Reading a minibinder interface on a Brucella SET domain protein

The target is a SET domain-containing protein from Brucella, possibly just one domain of it.

Target sequence: MTAAPIRYLLSTPSFARNDAEVDFKLRPAPRRRGDKSQWVDGDGIKVRLVSRAANLRGLKQGAEIYVGYGYEHWPLSERIDASILIRMRNFNELAFQNSRI

The binder is a helical minibinder of 82 residues.

Starting design: PRSPDELVNESLEMLEYLLRMTNEQLREFLRKNPDTVLRMFDAFIEAVKAEAGNDEKERRRVPNLILLKESFEREIEEVRRQ

This is the structural model for those sequences.
Amino acid sequence: MTAAPIRYLLSTPSFARNDAEVDFKLRPAPRRRGDKSQWVDGDGIKVRLVSRAANLRGLKQGAEIYVGYGYEHWPLSERIDASILIRMRNFNELAFQNSRI
Amino acid sequence: PRSPDELVNESLEMLEYLLRMTNEQLREFLRKNPDTVLRMFDAFIEAVKAEAGNDEKERRRVPNLILLKESFEREIEEVRRQ
């Protein structure tokens, strides 16, 4: 009925693998043409790297967001813009997780 | 006195701290600390204005921050009614 769920990892390309696979224990997903998801989490939900705030403008309703260590290395302006976009879209439904354990 | 850069960093850290909360945790935090959160937004908005100067790209954040503050005001009012 709804589109398939997707989750987002906020990080940089250089930190993303460690954030996803070590810190959040996500499984690598096969990269296929047109599929931008890089991981699958323990719920079987695809996870996509987001390395720029502008990529959050189409944030799907109910999407959960993993906040990786790489996010802390984003430029300040990008962190401000991301925080605004996330809270404005889904104020009452956001659950940020630094760790699933 | 704190510079605008320092105020922006501190305000952002608080906002990101709030983003990591569940909705229940956030509502409890807002119940206990409503004035702190709103004062943070006021300082944040003024600091972003000061940092932006006449840079239109940077000034675009100001209306969005005001809308975000208004969302928090509504949530605080809702929490107080409970």
């Amino acid at each position: 009925m709804t589109a398939a769920p997707i989750r987002y990892l906020l990080s940089t390309p250089s930190f993303a693998r460690n954030d996803a696979e070590v810190d959040f224990k996500l499984r690598p997903a096969p990269r296929r043409r047109g599929d931008k998801s890089q991981w699958v989490d323990g719920d079987g939900i695809k996870v996509r790297l987001v390395s720029r705030a502008a990529n959050l403008r189409g944030l799907k309703q109910g999407a959960e967001i993993y906040v990786g260590y790489g996010y802390e290395h984003w430029p300040l302006s990008e962190r401000i813009d991301a925080s605004i976009l996330i809270r404005m879209r889904n104020f009452n439904e956001l659950a940020f997780q630094n760790s699933r354990i | 006195p704190r510079s605008p850069d320092e105020l922006v960093n501190e305000s952002l850290e608080m906002l990101e701290y709030l983003l990591r909360m569940t909705n229940e945790q956030l509502r409890e935090f807002l119940r206990k600390n409503p004035d702190t959160v709103l004062r943070m937004f006021d300082a944040f908005i003024e600091a972003v204005k000061a940092e932006a100067g006449n840079d239109e790209k940077e000034r675009r954040r100001v209306p969005n921050l005001i809308l975000l503050k208004e969302s928090f005001e509504r949530e605080i009012e809702e929490v107080r009614r409970q």

The site centres on a helical stretch of the target, where nonpolar Leu76, Ile80, Ile84 and Met88 lie among charged Arg79, Asp81 and Arg87. The binder meets it mainly with helices 1 and 4. All structures and outcomes here are model predictions, untested by experiment. Each variant makes one edit to the template, meaning the best design so far, beginning with the starting design.

1. Leu18Lys puts a positive charge in binder helix 1, where leucine grazes the target's Arg87. Swap it in and the binder ends up weaker in the prediction, so the template stays. The model cannot place this variant reliably. Repulsion between lysine and arginine is a possible cause, as is poorer packing within the binder.

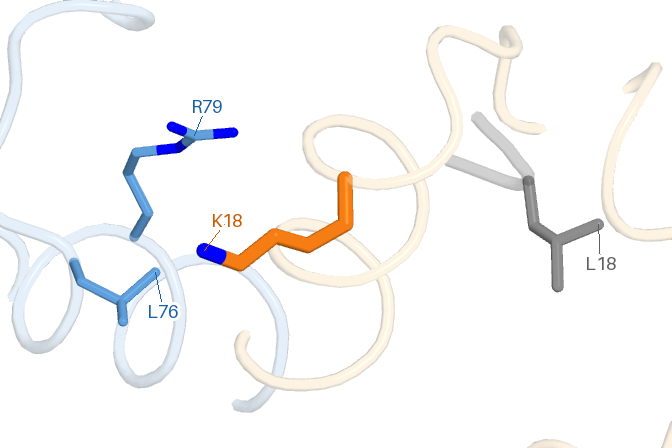
Leu18Lys overlaid on the template's pose near target Leu76 and Arg79, with the old side chain gray, the new one orange and target residues blue. These views use one predicted model apiece and draw its polar contacts as dashes; only those that persist from model to model count as bonds in the text.

2. Leu65Phe enlarges a helix 4 side chain that rests against the target's Ile84. What happens to predicted binding is that it goes down, and the edit is dropped. No trustworthy arrangement of the complex emerges. Both residues are hydrophobic, so shape is the likelier problem: a rigid ring may not fit where leucine does.

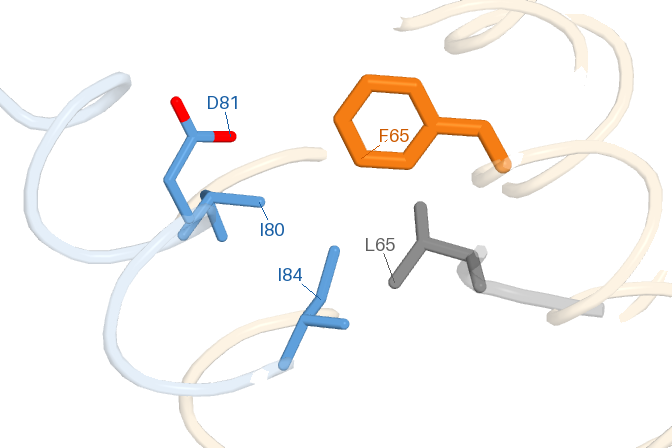
Leu65Phe beside target Ile80, Asp81 and Ile84.

3. Leu19Ile rearranges the branching of a helix 1 side chain that lies against the target's Ser83 and Arg87. According to the structural model, this leaves binding essentially unaffected, and leucine is retained. Isoleucine keeps those partners and adds target Ile86, while the binder shifts and its Leu68 and Ser71 meet target Phe91. Either nonpolar shape seems to serve, and added contacts need not mean a gain.

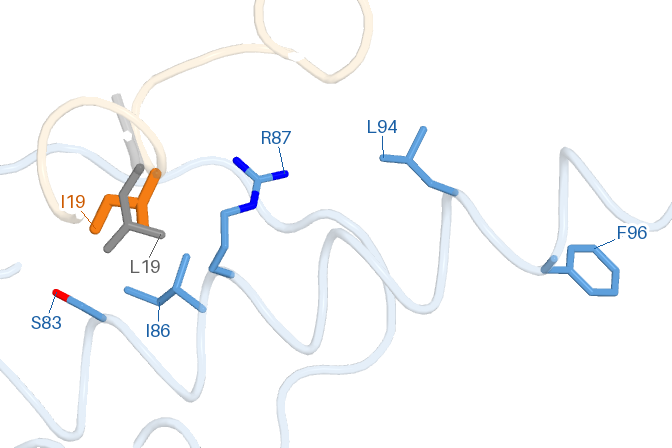
Leu19Ile among target Ser83, Ile86, Arg87, Leu94 and Phe96.

4. Phe72Tyr adds a hydroxyl to a helix 4 ring that only brushes the target's Arg87. This variant is predicted to bind better than the template, and replaces it. Tyrosine hydrogen-bonds to Arg87 and lies against both it and target Phe91, which the binder's Leu68 and Ser71 now also reach. It probably suits this spot by offering arginine a polar partner while keeping an aromatic face.

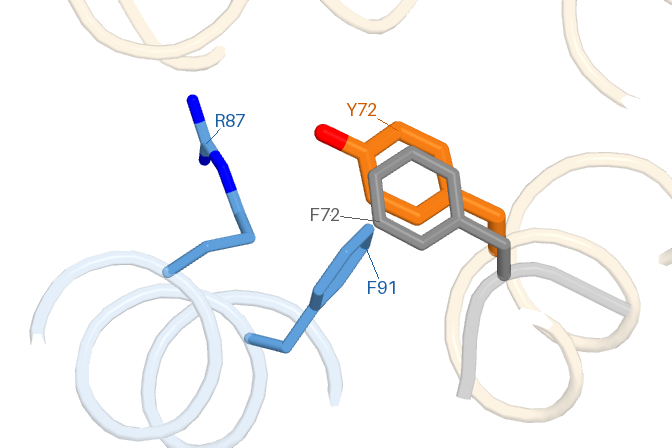
Phe72Tyr with target Arg87 and Phe91.

5. Leu19Asp places an acid in helix 1, where the template's leucine now contacts target Ser83, Ile86 and Arg87. With this swap the binder ends up weaker in the model, and the edit is discarded. Aspartate hydrogen-bonds to Ser83 and forms a salt bridge and a backbone hydrogen bond with Arg87, but loses Ile86. Since isoleucine is tolerated, the position appears to need nonpolar bulk; these polar bonds may not repay the cost of stripping water from a charge.

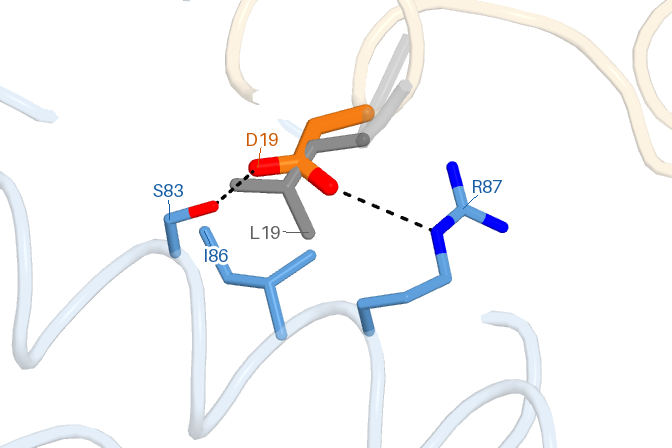
Leu19Asp facing target Ser83, Ile86 and Arg87.

6. Glu51Ala removes an acid from binder helix 3 that has no lasting contact with the target. Computed binding goes down, so glutamate stays. The model no longer settles on a dependable complex. The contacts do not explain this, though an effect on the binder's own structure or charge is conceivable.

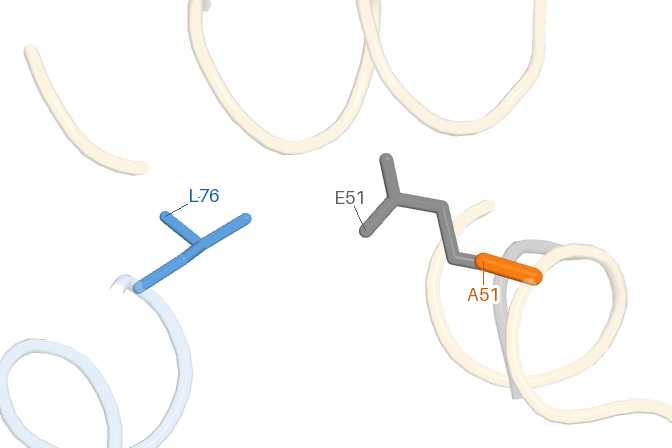
Glu51Ala shown with target Leu76.

7. Asn23Asp turns an amide into an acid in helix 2, where asparagine touches target Leu94 and hydrogen-bonds to Gln97. The model indicates that this decreases binding, and the template is unchanged. Aspartate holds no persistent contact, and binder Leu68 parts from target Phe91. Those losses may contribute, since aspartate's side chain cannot donate a hydrogen bond as asparagine's can.

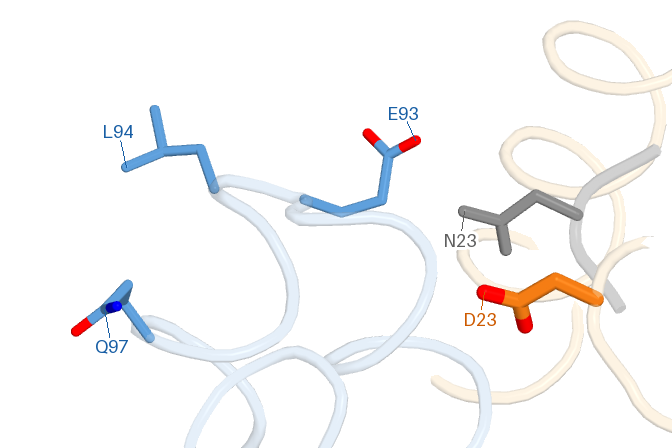
Asn23Asp near target Glu93, Leu94 and Gln97.

8. Leu26Val shortens a helix 2 side chain that sits against the target's Phe91. The variant is a worse predicted binder than the template and is set aside. Valine still reaches Phe91, and binder Asn23 gains a hydrogen bond to target Arg87. However, binder Leu15, Leu19 and Leu68 lose their packing with target Ser83, Arg87 and Phe91, respectively, suggesting that leucine's length helps seat the surrounding interface.

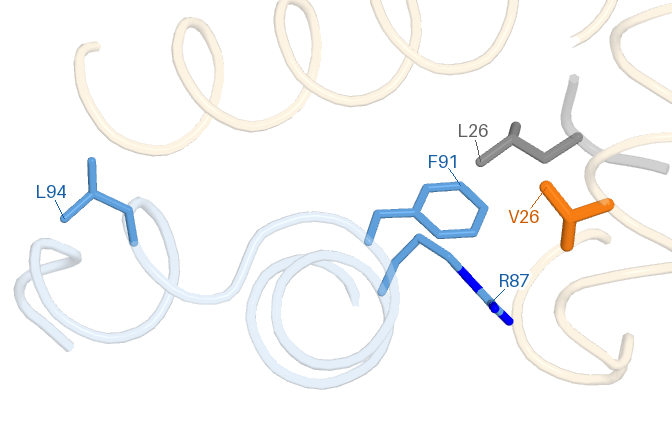
Leu26Val with target Arg87, Phe91 and Leu94.

9. Glu75Gln neutralizes a helix 4 residue that leans on the target's Phe91. Make this swap and the binder is expected to be weaker, so it is not kept. Glutamine finds no stable partner, while binder Leu19 loses target Arg87 and binder Leu68 loses Phe91. As the size hardly changes, the negative charge probably matters, perhaps through attraction to nearby Arg87.

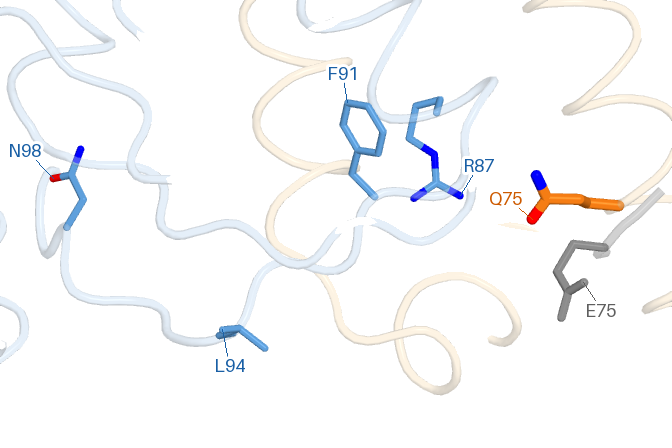
Glu75Gln near target Arg87, Phe91, Leu94 and Asn98.

10. Leu68Asp introduces an acid in helix 4, where leucine nestles among target Ile84, Arg87, Met88 and Phe91. Predicted binding goes down sharply, and leucine remains. The model finds no convincing way to dock the variant. Aspartate probably both removes central hydrophobic packing and forces a charge into a largely greasy patch, which a neighbouring arginine cannot make up for.

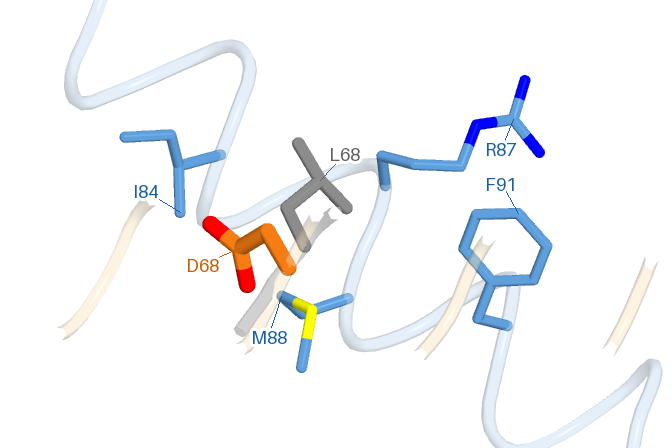
Leu68Asp overlaid on the template's pose, with target Ile84, Arg87, Met88 and Phe91.

11. Pro63Ala replaces a helix 4 proline that makes no regular contact with the target. According to the model, this increases binding, and the variant becomes the template. Alanine does not engage the target either, so the benefit is presumably indirect. Proline lacks the backbone NH used in helical hydrogen bonding, and alanine may steady the helix that carries Leu65 and Leu68.

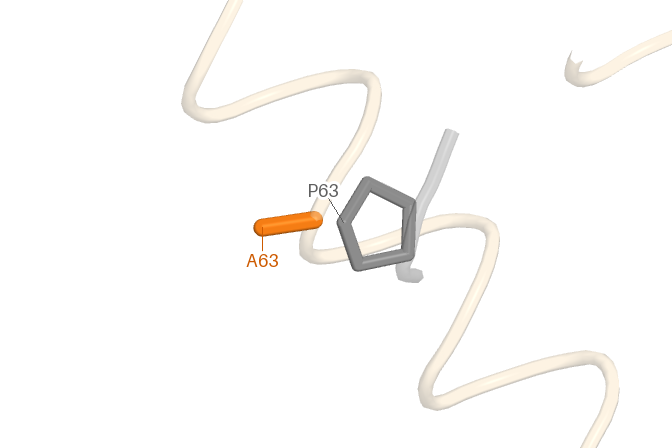
Pro63Ala, with no target residue close enough to draw.

12. Asn23Glu puts a longer, acidic side chain in helix 2, where asparagine by now only skims target Glu93. The variant is modelled as a better binder than the template and takes its place. Glutamate has no enduring contact, but the binder shifts: its Leu65 reaches target Ile80, and its Ser71 and Glu75 form a hydrogen bond and a salt bridge, respectively, with target Arg87. Meanwhile binder Glu16 leaves target Tyr71, and binder Leu18 loses a backbone hydrogen bond to Arg87. The new seating may account for the gain. Charge alone seems unlikely to, because aspartate fares worse here, albeit on an earlier template.

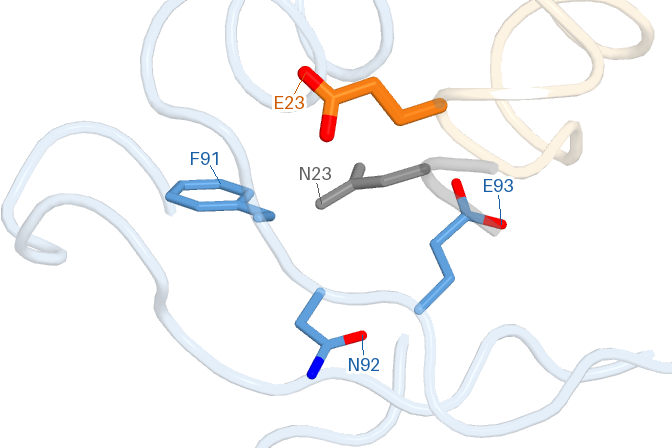
Asn23Glu near target Phe91, Asn92 and Glu93.

13. Leu67Ala trims a helix 4 residue in glancing contact with the target's Met88. After this swap the binder is predicted to bind much like the template, which is retained. Alanine makes similarly faint contact with Met88, so leucine's extra bulk apparently contributes little.

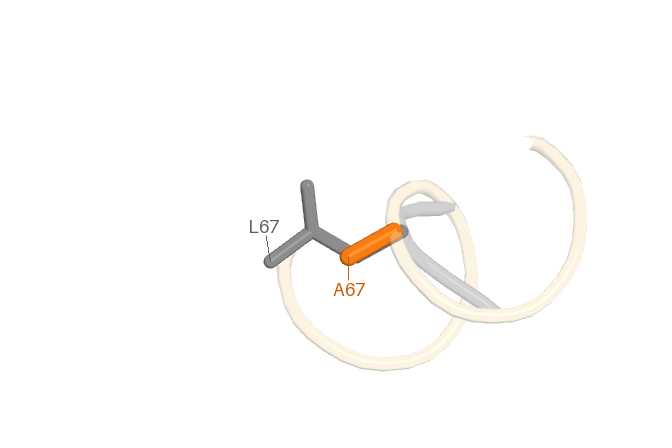
Leu67Ala, with no target residue within drawing range.

14. Ser71Leu puts a larger, nonpolar group in binder helix 4, where serine hydrogen-bonds to target Arg87 and sits against Met88. In the model, binding drops steeply, and serine stays. Leucine cannot form that hydrogen bond and only just reaches Met88. The likely lesson is that this spot needs a small polar group, although the edit cannot separate lost bonding from crowding.

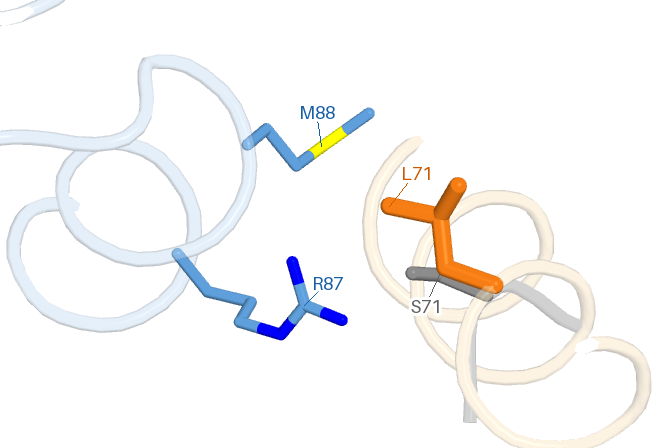
Ser71Leu beside target Arg87 and Met88.

15. Glu78Lys reverses a charge in helix 4, at a position with no sustained target contact. The structural model says this decreases binding, so it is not adopted. Lysine also stays clear of the target, yet the binder moves, undoing the contacts that came with Asn23Glu. Binder Glu16 and Leu18 regain their hydrogen bonds to target Tyr71 and Arg87, and binder Ser71 meets target Phe91. Added positive charge may disfavor the seating around Arg87 from a distance.

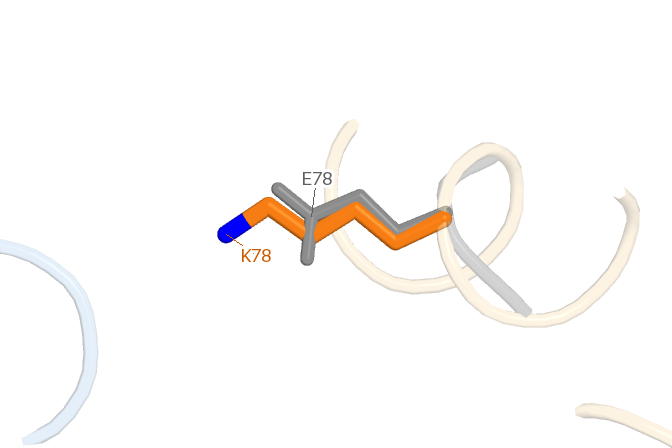
Glu78Lys with the template overlaid on the variant's pose and no target residue near enough to draw.

16. Asn64Gly removes a helix 4 side chain that lies against the target's Ile84. The variant is computed to be about as good a binder as the template, and asparagine is kept. Glycine retains only marginal contact with Ile84, suggesting that asparagine's packing is dispensable.

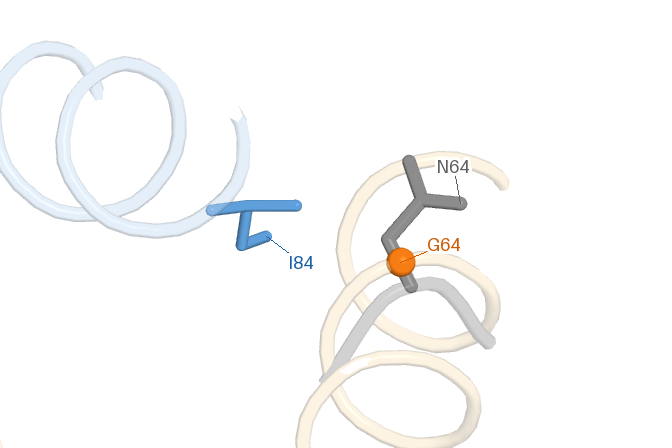
Asn64Gly next to target Ile84.

The best design overall carries Phe72Tyr, Pro63Ala and Asn23Glu. It is predicted to bind far better than the starting design, and the model is confident in its interface.

Final design: PRSPDELVNESLEMLEYLLRMTEEQLREFLRKNPDTVLRMFDAFIEAVKAEAGNDEKERRRVANLILLKESYEREIEEVRRQ

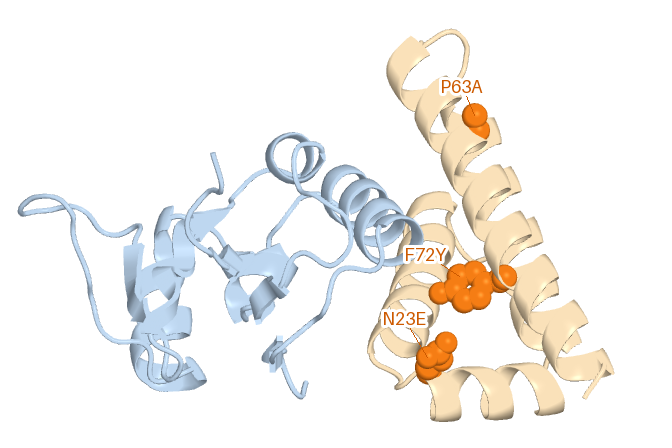
The whole final complex, with the target pale blue, the binder pale orange and side chains that differ from the start as orange spheres.

The predictions favor aliphatic side chains along the target's helical face: binder Leu68 against Ile84, Arg87 and Met88, Leu65 against Ile80 and Ile84, and leucine or isoleucine at 19 against Ser83, Ile86 and Arg87. Around target Arg87 they favor the binder's hydrogen-bonding Ser71, salt-bridging Glu75 and Tyr72, which in the final model contributes packing rather than its earlier hydrogen bond. Binder Leu12, Leu15, Arg20 and Phe44 add packing, while Glu16 and Arg61 pair with target Arg79 and Asp81, though none of these is varied.

Elsewhere on the binder, the predictions favor alanine over proline at 63, glutamate at 23, 51 and 78, and leucine at 18 and 26, while 64 and 67 tolerate trimming. They argue against aspartate at 19, 23 or 68, lysine at 18 or 78, a phenylalanine ring at 65, nonpolar bulk at 71 and loss of the charge at 75.